User: The target is a DMP19 family protein from Flavobacteriales.

Target sequence: MTIELVHELFTAIAEANTNPFRILDGQNILKGNPVAKNIFVSVNGDGLIKNGGFDTYLYEIKSGKITNTHVKQAFEEIGFTSGLEILNKARRSANLNALDMAYYQLDEEFEQLLTDYLQQHWDTPEFIAYCDSISFKRDQ

Starting minibinder: MFEEEALEFLEEVKEIVKNSKYRDRLLKIADKVVDFMSSEDPTPESIRKAWKEVEKELKEIEDLDDEDVKDFRSAAQFYFIKVRRKIERQ

Folding the sequences together gives this model.
């Protein structure tokens, strides 16, 4: 299991469930297969933080379809407790730049936790059925 | 370069803004983003700076609850995530 495969899955989930033909939005991801949800939400939440820091993250979750609660639950499900701890501090801190720097140091841990989480569910019937439903090829 | 990612982003933006009252402003922002991300050697820091410029432009619209503006921000975030992953894998 590689982080590259996780990102291929993230892309496939996004394209199947957002509006590439104006059919689906992000709500179907949040109500769908729990493994797909946790992968999508974790990568999206991490991406918000890495795109513009916690200042951007806190702004985007107020007006986006993915909420802070969704990200906290996804981080908890994949076992990213170190990232969850920093995320909780960011809601109450006046020094977001220091928390940004601390979060950026967790990238290898985050990637390992994502790959381990996907590996744990890779061969479950429900996940296989989900991958088939979005035409994602598990054998690459 | 990230030509495939930029093409996908611009096509998504064109669909998002097709009937939007903010069409011209969002298309202009999208073009600026693609131009910035087409620099020869983007870094994680330069990508964060690019997002801050996008954020600044979007705040000037002052209608952040508009569904097309929200969809634009989501498409831009997706584009940035893909570009950053490719840089970090190099």
């Amino acid at each position: 299991m590689t982080i590259e495969l996780v990102h291929e899955l993230f892309t496939a989930i996004a394209e199947a469930n957002t509006n590439p033909f104006r059919i689906l939005d992000g709500q179907n991801i949040l109500k769908g297969n729990p493994v797909a949800k946790n992968i999508f939400v974790s990568v999206n939440g991490d991406g918000l933080i890495k795109n513009g820091g916690f200042d951007t993250y806190l702004y985007e979750i107020k007006s986006g379809k993915i909420t802070n609660t969704h990200v906290k639950q996804a981080f908890e499900e994949i076992g990213f407790t170190s990232g969850l701890e920093i995320l909780n501090k960011a809601r109450r801190s006046a020094n977001l730049n220091a928390l940004d720097m601390a979060y950026y140091q967790l990238d290898e841990e985050f990637e390992q936790l994502l790959t381990d989480y996907l590996q744990q569910h890779w061969d479950t019937p429900e996940f296989i059925a989900y991958c088939d439903s979005i035409s994602f090829k598990r054998d690459q | 370069m990230f030509e495939e990612e930029a093409l996908e982003f611009l096509e998504e933006v064109k669909e998002i803004v097709k009937n939007s009252k903010y069409r011209d402003r969002l298309l202009k922002i999208a073009d600026k983003v693609v131009d910035f991300m087409s620099s020869e050697d983007p870094t994680p820091e330069s990508i964060r700076k690019a997002w801050k410029e996008v954020e600044k432009e979007l705040k000037e619209i002052e209608d952040l609850d508009d569904e097309d503006v929200k969809d634009f921000r989501s498409a831009a975030q997706f584009y940035f995530i893909k570009v950053r992953r490719k840089i970090e894998r190099q």

Reply: All structures and binding effects here are computed predictions, with no experimental measurements behind them.

User: What does the binder edit K59->R do?

Reply: It is predicted to improve binding and enters the baseline. Lysine has no steady target contact, whereas arginine forms a salt bridge with target D55, hydrogen-bonds to its backbone and lies against target Y59. Its broad, charged tip probably suits an acid beside an aromatic ring.

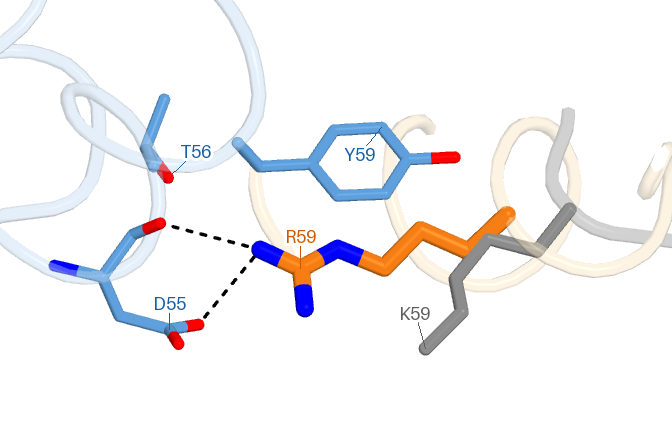
K59->R with target D55, T56 and Y59, showing the old side chain in gray, the new in orange and target residues in blue. Throughout, dashed lines are the polar contacts of just the one model drawn; the text follows the consensus of the predictions, so the two can differ.

User: And E12->N, in helix 1?

Reply: This is predicted to impair binding severely. Glutamate rests against target R22, while the shorter, uncharged asparagine only grazes F21 and R22. The lost reach or charge may matter in this setting.

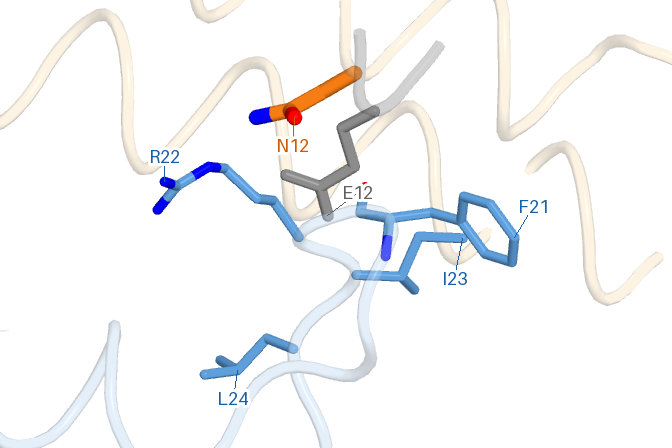
E12->N beside target F21, R22, I23 and L24.

User: How does L58->S fare?

Reply: It is predicted to weaken binding. Neither side chain touches the target steadily, so direct contacts offer no explanation. Leucine may help support the binder's helix 3.

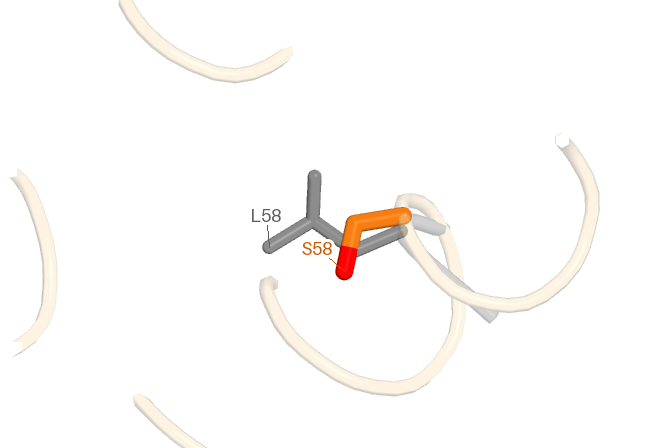
L58->S, with no target residue near enough to draw.

User: What about R73->Q, in helix 4?

Reply: The edit is predicted to be strongly deleterious. Arginine lies against target Y59, pairs with E60 and hydrogen-bonds to S63; glutamine merely brushes E60. The site seems to need a long, positive side chain.

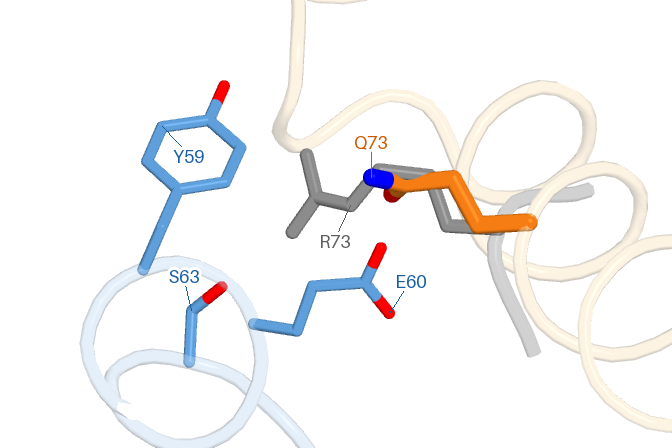
R73->Q with target Y59, E60 and S63.

User: Suppose a round combines R48->M, E55->A, R84->H and R89->N?

Reply: Together they are predicted to weaken binding greatly. The original residues hydrogen-bond to the target's K50 backbone, T56 and N51, and form salt bridges with its E4 and E111. The variant has no reliable modelled placement, and no single edit can be blamed.

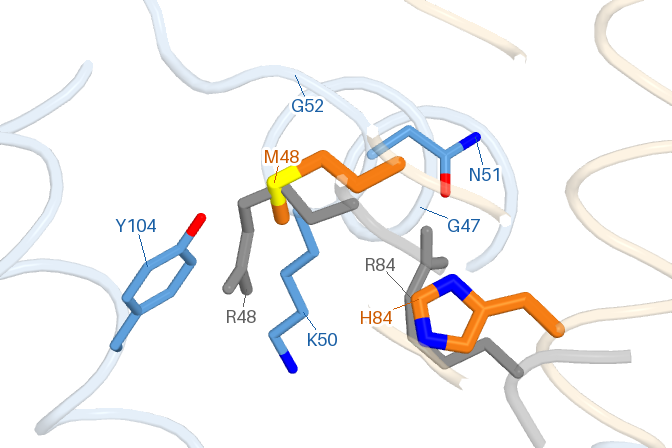
R48->M and R84->H near target K50, N51 and Y104.

User: And K52->S, E55->N and R89->N?

Reply: This set is also predicted to impair binding sharply, and its position on the target is uncertain. It removes binder K52's salt bridge to target D55 and binder R89's to E4 and E111. Short, neutral replacements probably cannot maintain that polar network.

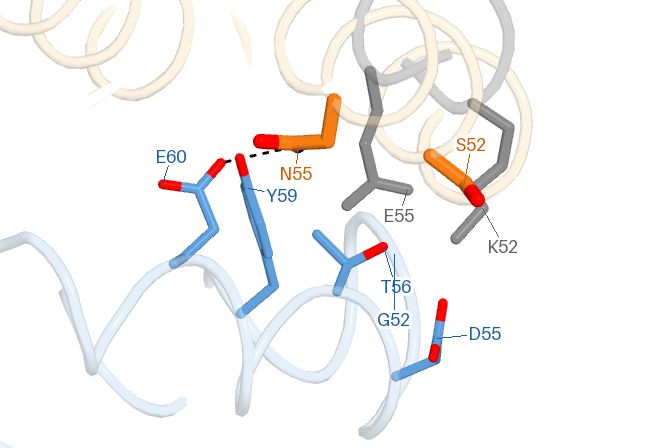
E55->N and K52->S near target G52, D55 and T56.

User: What happens with I81->M?

Reply: It is predicted to strengthen binding and joins the baseline. Isoleucine touches target F10 and G47; methionine keeps G47 and reaches I23 instead of F10. A flexible, unbranched chain may fit this hydrophobic patch better. Binder I16 and D71 also gain contact with target F21 and R22, respectively.

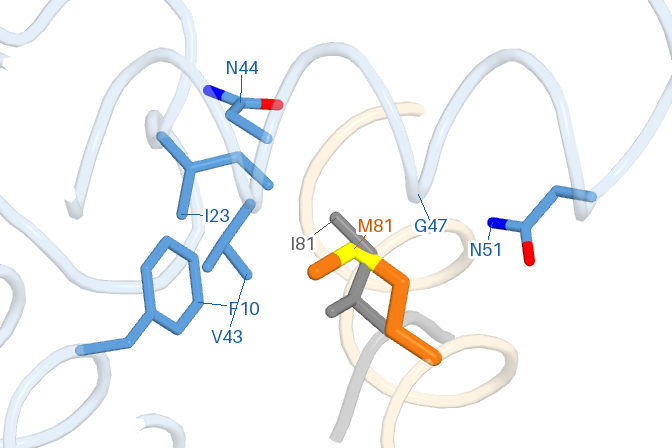
I81->M among target F10, I23, V43 and G47.

User: Then M81->L?

Reply: That is predicted to be highly deleterious. Leucine touches target F10 but gives up I23 and G47. All the residues tried here so far are hydrophobic, so shape and reach probably make the difference.

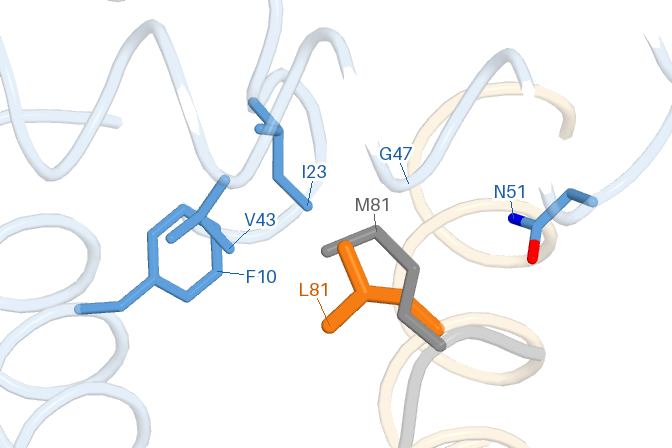
M81->L among target F10, I23, V43 and G47.

User: How about W51->F, in helix 3?

Reply: Binding is predicted to weaken substantially. Phenylalanine still sits against target N51 and T56, and adds E60, but lacks the ring NH for tryptophan's hydrogen bond to T56. Binder K52 also loses its bonds to target G52, D55 and T56, suggesting that the disturbance spreads.

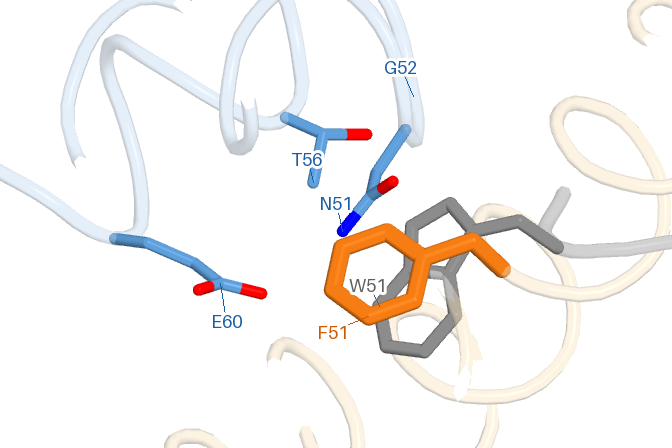
W51->F with target N51, G52, T56 and E60.

User: What of K52->E, R73->Y, A75->G and R89->Y together?

Reply: They are predicted to impair binding heavily, and no dependable complex emerges. The binder gives up the positive partners of target D55 and E60, along with the alanine methyl group beside target F21. Charge reversal near D55 could contribute, but the effects cannot be separated.

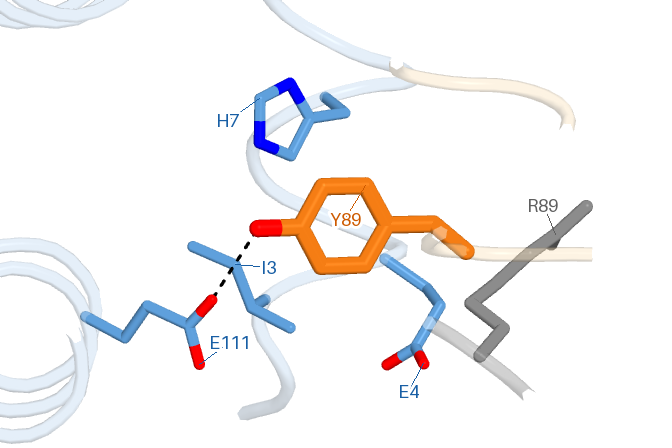
R89->Y near target I3, E4, H7 and E111.

User: And Q77->H, R85->F and R89->H?

Reply: The combination is predicted to be beneficial, and all three enter the baseline. Binder H77 keeps glutamine's contacts with target L48 and N51 and adds a hydrogen bond to E60. Binder F85 trades arginine's hydrogen bond to target H7 for broader packing across I3, E4 and H7. Binder H89 leaves target E4 to touch I3 and hydrogen-bond to E111. Rings may suit these partly polar surfaces, though the credit is shared.

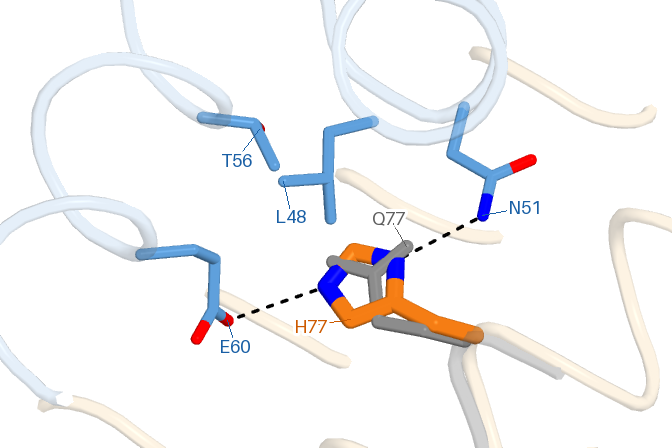
Q77->H with target L48, N51, T56 and E60.

User: What does E55->D do?

Reply: It is predicted to weaken binding markedly. Glutamate hydrogen-bonds to target T56 despite the nearby acids D55 and E60. Aspartate, probably too short, loses that bond yet stays near target D55. Binder K52 loses its bonds to target D55 and T56 too.

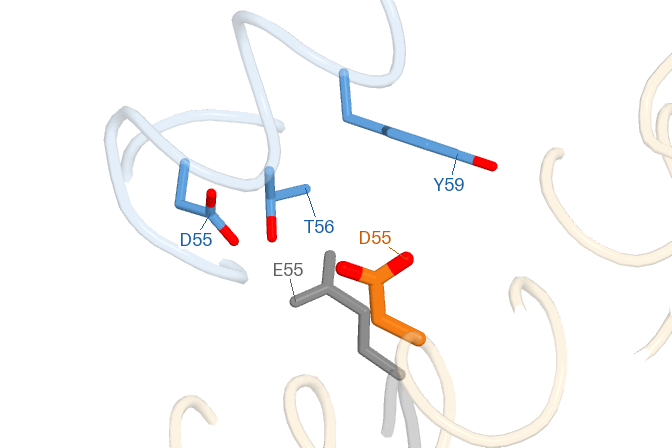
E55->D with target D55, T56 and Y59.

User: How do W51->F, D65->Q and D71->A fare?

Reply: This round is predicted to be very deleterious. The hydrogen bond from binder position 51 to target T56 disappears again, and A71 cannot keep aspartate's salt bridge to target R22. Binder Q65, in a loop previously without steady contact at that position, only skims target S63. W51->F was costly alone, so the other edits' roles are unclear.

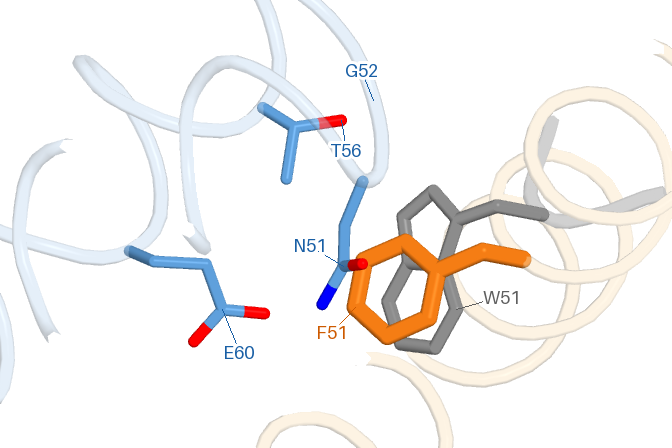
W51->F beside target N51, G52, T56 and E60.

User: What about E12->N, S39->K, P42->L and F80->M?

Reply: These are predicted to improve binding, and the baseline takes all four. Binder M80 settles against target N51, which phenylalanine hardly reached. Binder position 12 touches target F21 before and after, and loop positions 39 and 42 make no steady contact. Elsewhere, binder R48 gains a hydrogen bond to target Y104, while binder W51 loses its packing. No edit is isolated, and E12->N was unfavorable alone on an earlier baseline, so it may simply be tolerated here.

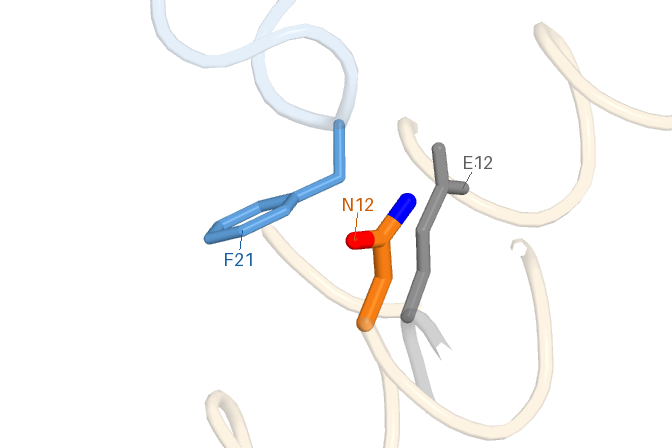
E12->N beside target F21.

User: And R48->E, M80->L and R84->F?

Reply: They are predicted to impair binding greatly, and the binder shifts on the target. Binder E48 keeps the hydrogen bond to target Y104 but brings negative charge near D100. Binder L80 still touches target N51, whereas F84 loses arginine's contacts with K50 and N51. Repulsion and lost anchoring may both contribute.

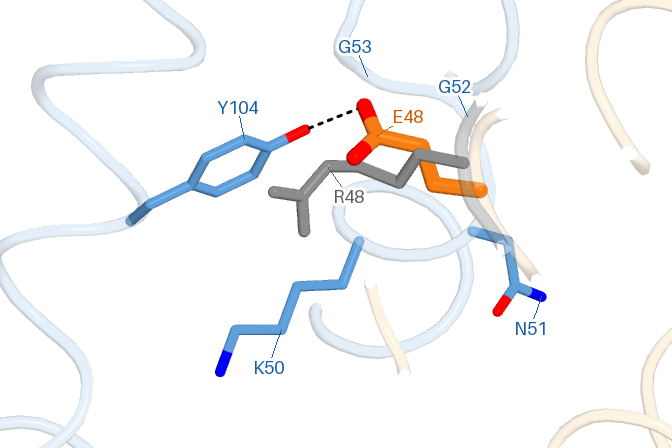
R48->E near target K50, N51, G52 and Y104.

User: What happens with E55->N, F78->W and M81->F?

Reply: The trio is predicted to weaken binding considerably. Binder N55 touches target T56 without glutamate's hydrogen bond. Binder W78 swaps target I23 for T11, and F81 swaps target F10, which methionine touches in this baseline, for H7. Binder K52 and H77 also lose polar bonds. The bulkier rings may crowd the patch, but the cause is unresolved.

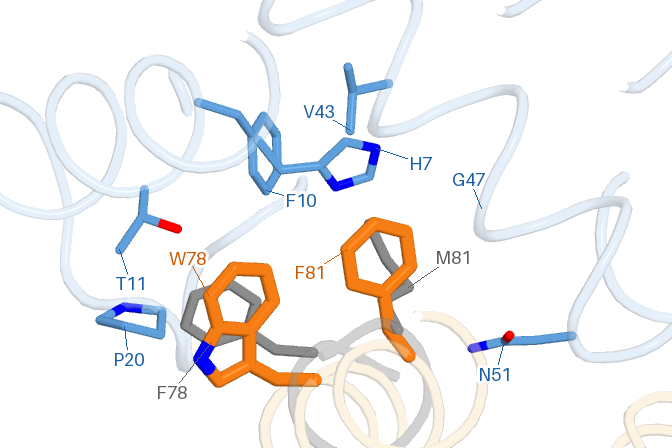
M81->F and F78->W near target H7, F10, T11, V43 and G47.

User: Which design comes out best, and what does this target want?

Reply: The best carries E12->N, S39->K, P42->L, K59->R, Q77->H, F80->M, I81->M, R85->F and R89->H. It has a confidently modelled interface and is predicted to bind far better than the start.

Final sequence: MFEEEALEFLENVKEIVKNSKYRDRLLKIADKVVDFMSKEDLTPESIRKAWKEVEKELREIEDLDDEDVKDFRSAAHFYMMKVRFKIEHQ

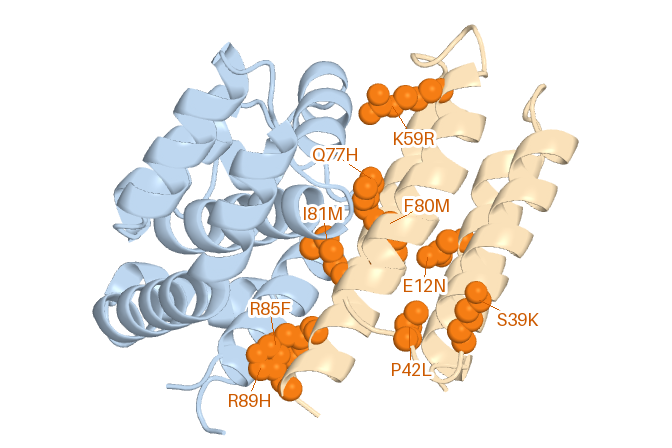
The final complex, with the target pale blue, the binder pale orange and side chains changed from the start as orange spheres.

The predictions favor an interface carried mainly by binder helices 3 and 4. Long, positive side chains suit the target's acids: binder K52 and R59 meet D55, and binder R73 meets E60. Binder E55 supplies a hydrogen bond to target T56, and tryptophan is preferred to phenylalanine at binder position 51.

The hydrophobic patch at target F10, I23, V43 and G47 takes binder F78 and a flexible M81. Binder R48, H77, M80 and R84 surround target N51, binder D71 pairs with target R22, and binder F85 and H89 cover the area around target I3, with support for these coming from contacts and combined edits.

The predictions argue against shortening binder R73 or E55, placing a branched residue at 81, replacing L58 with serine, or stripping several polar anchors at once.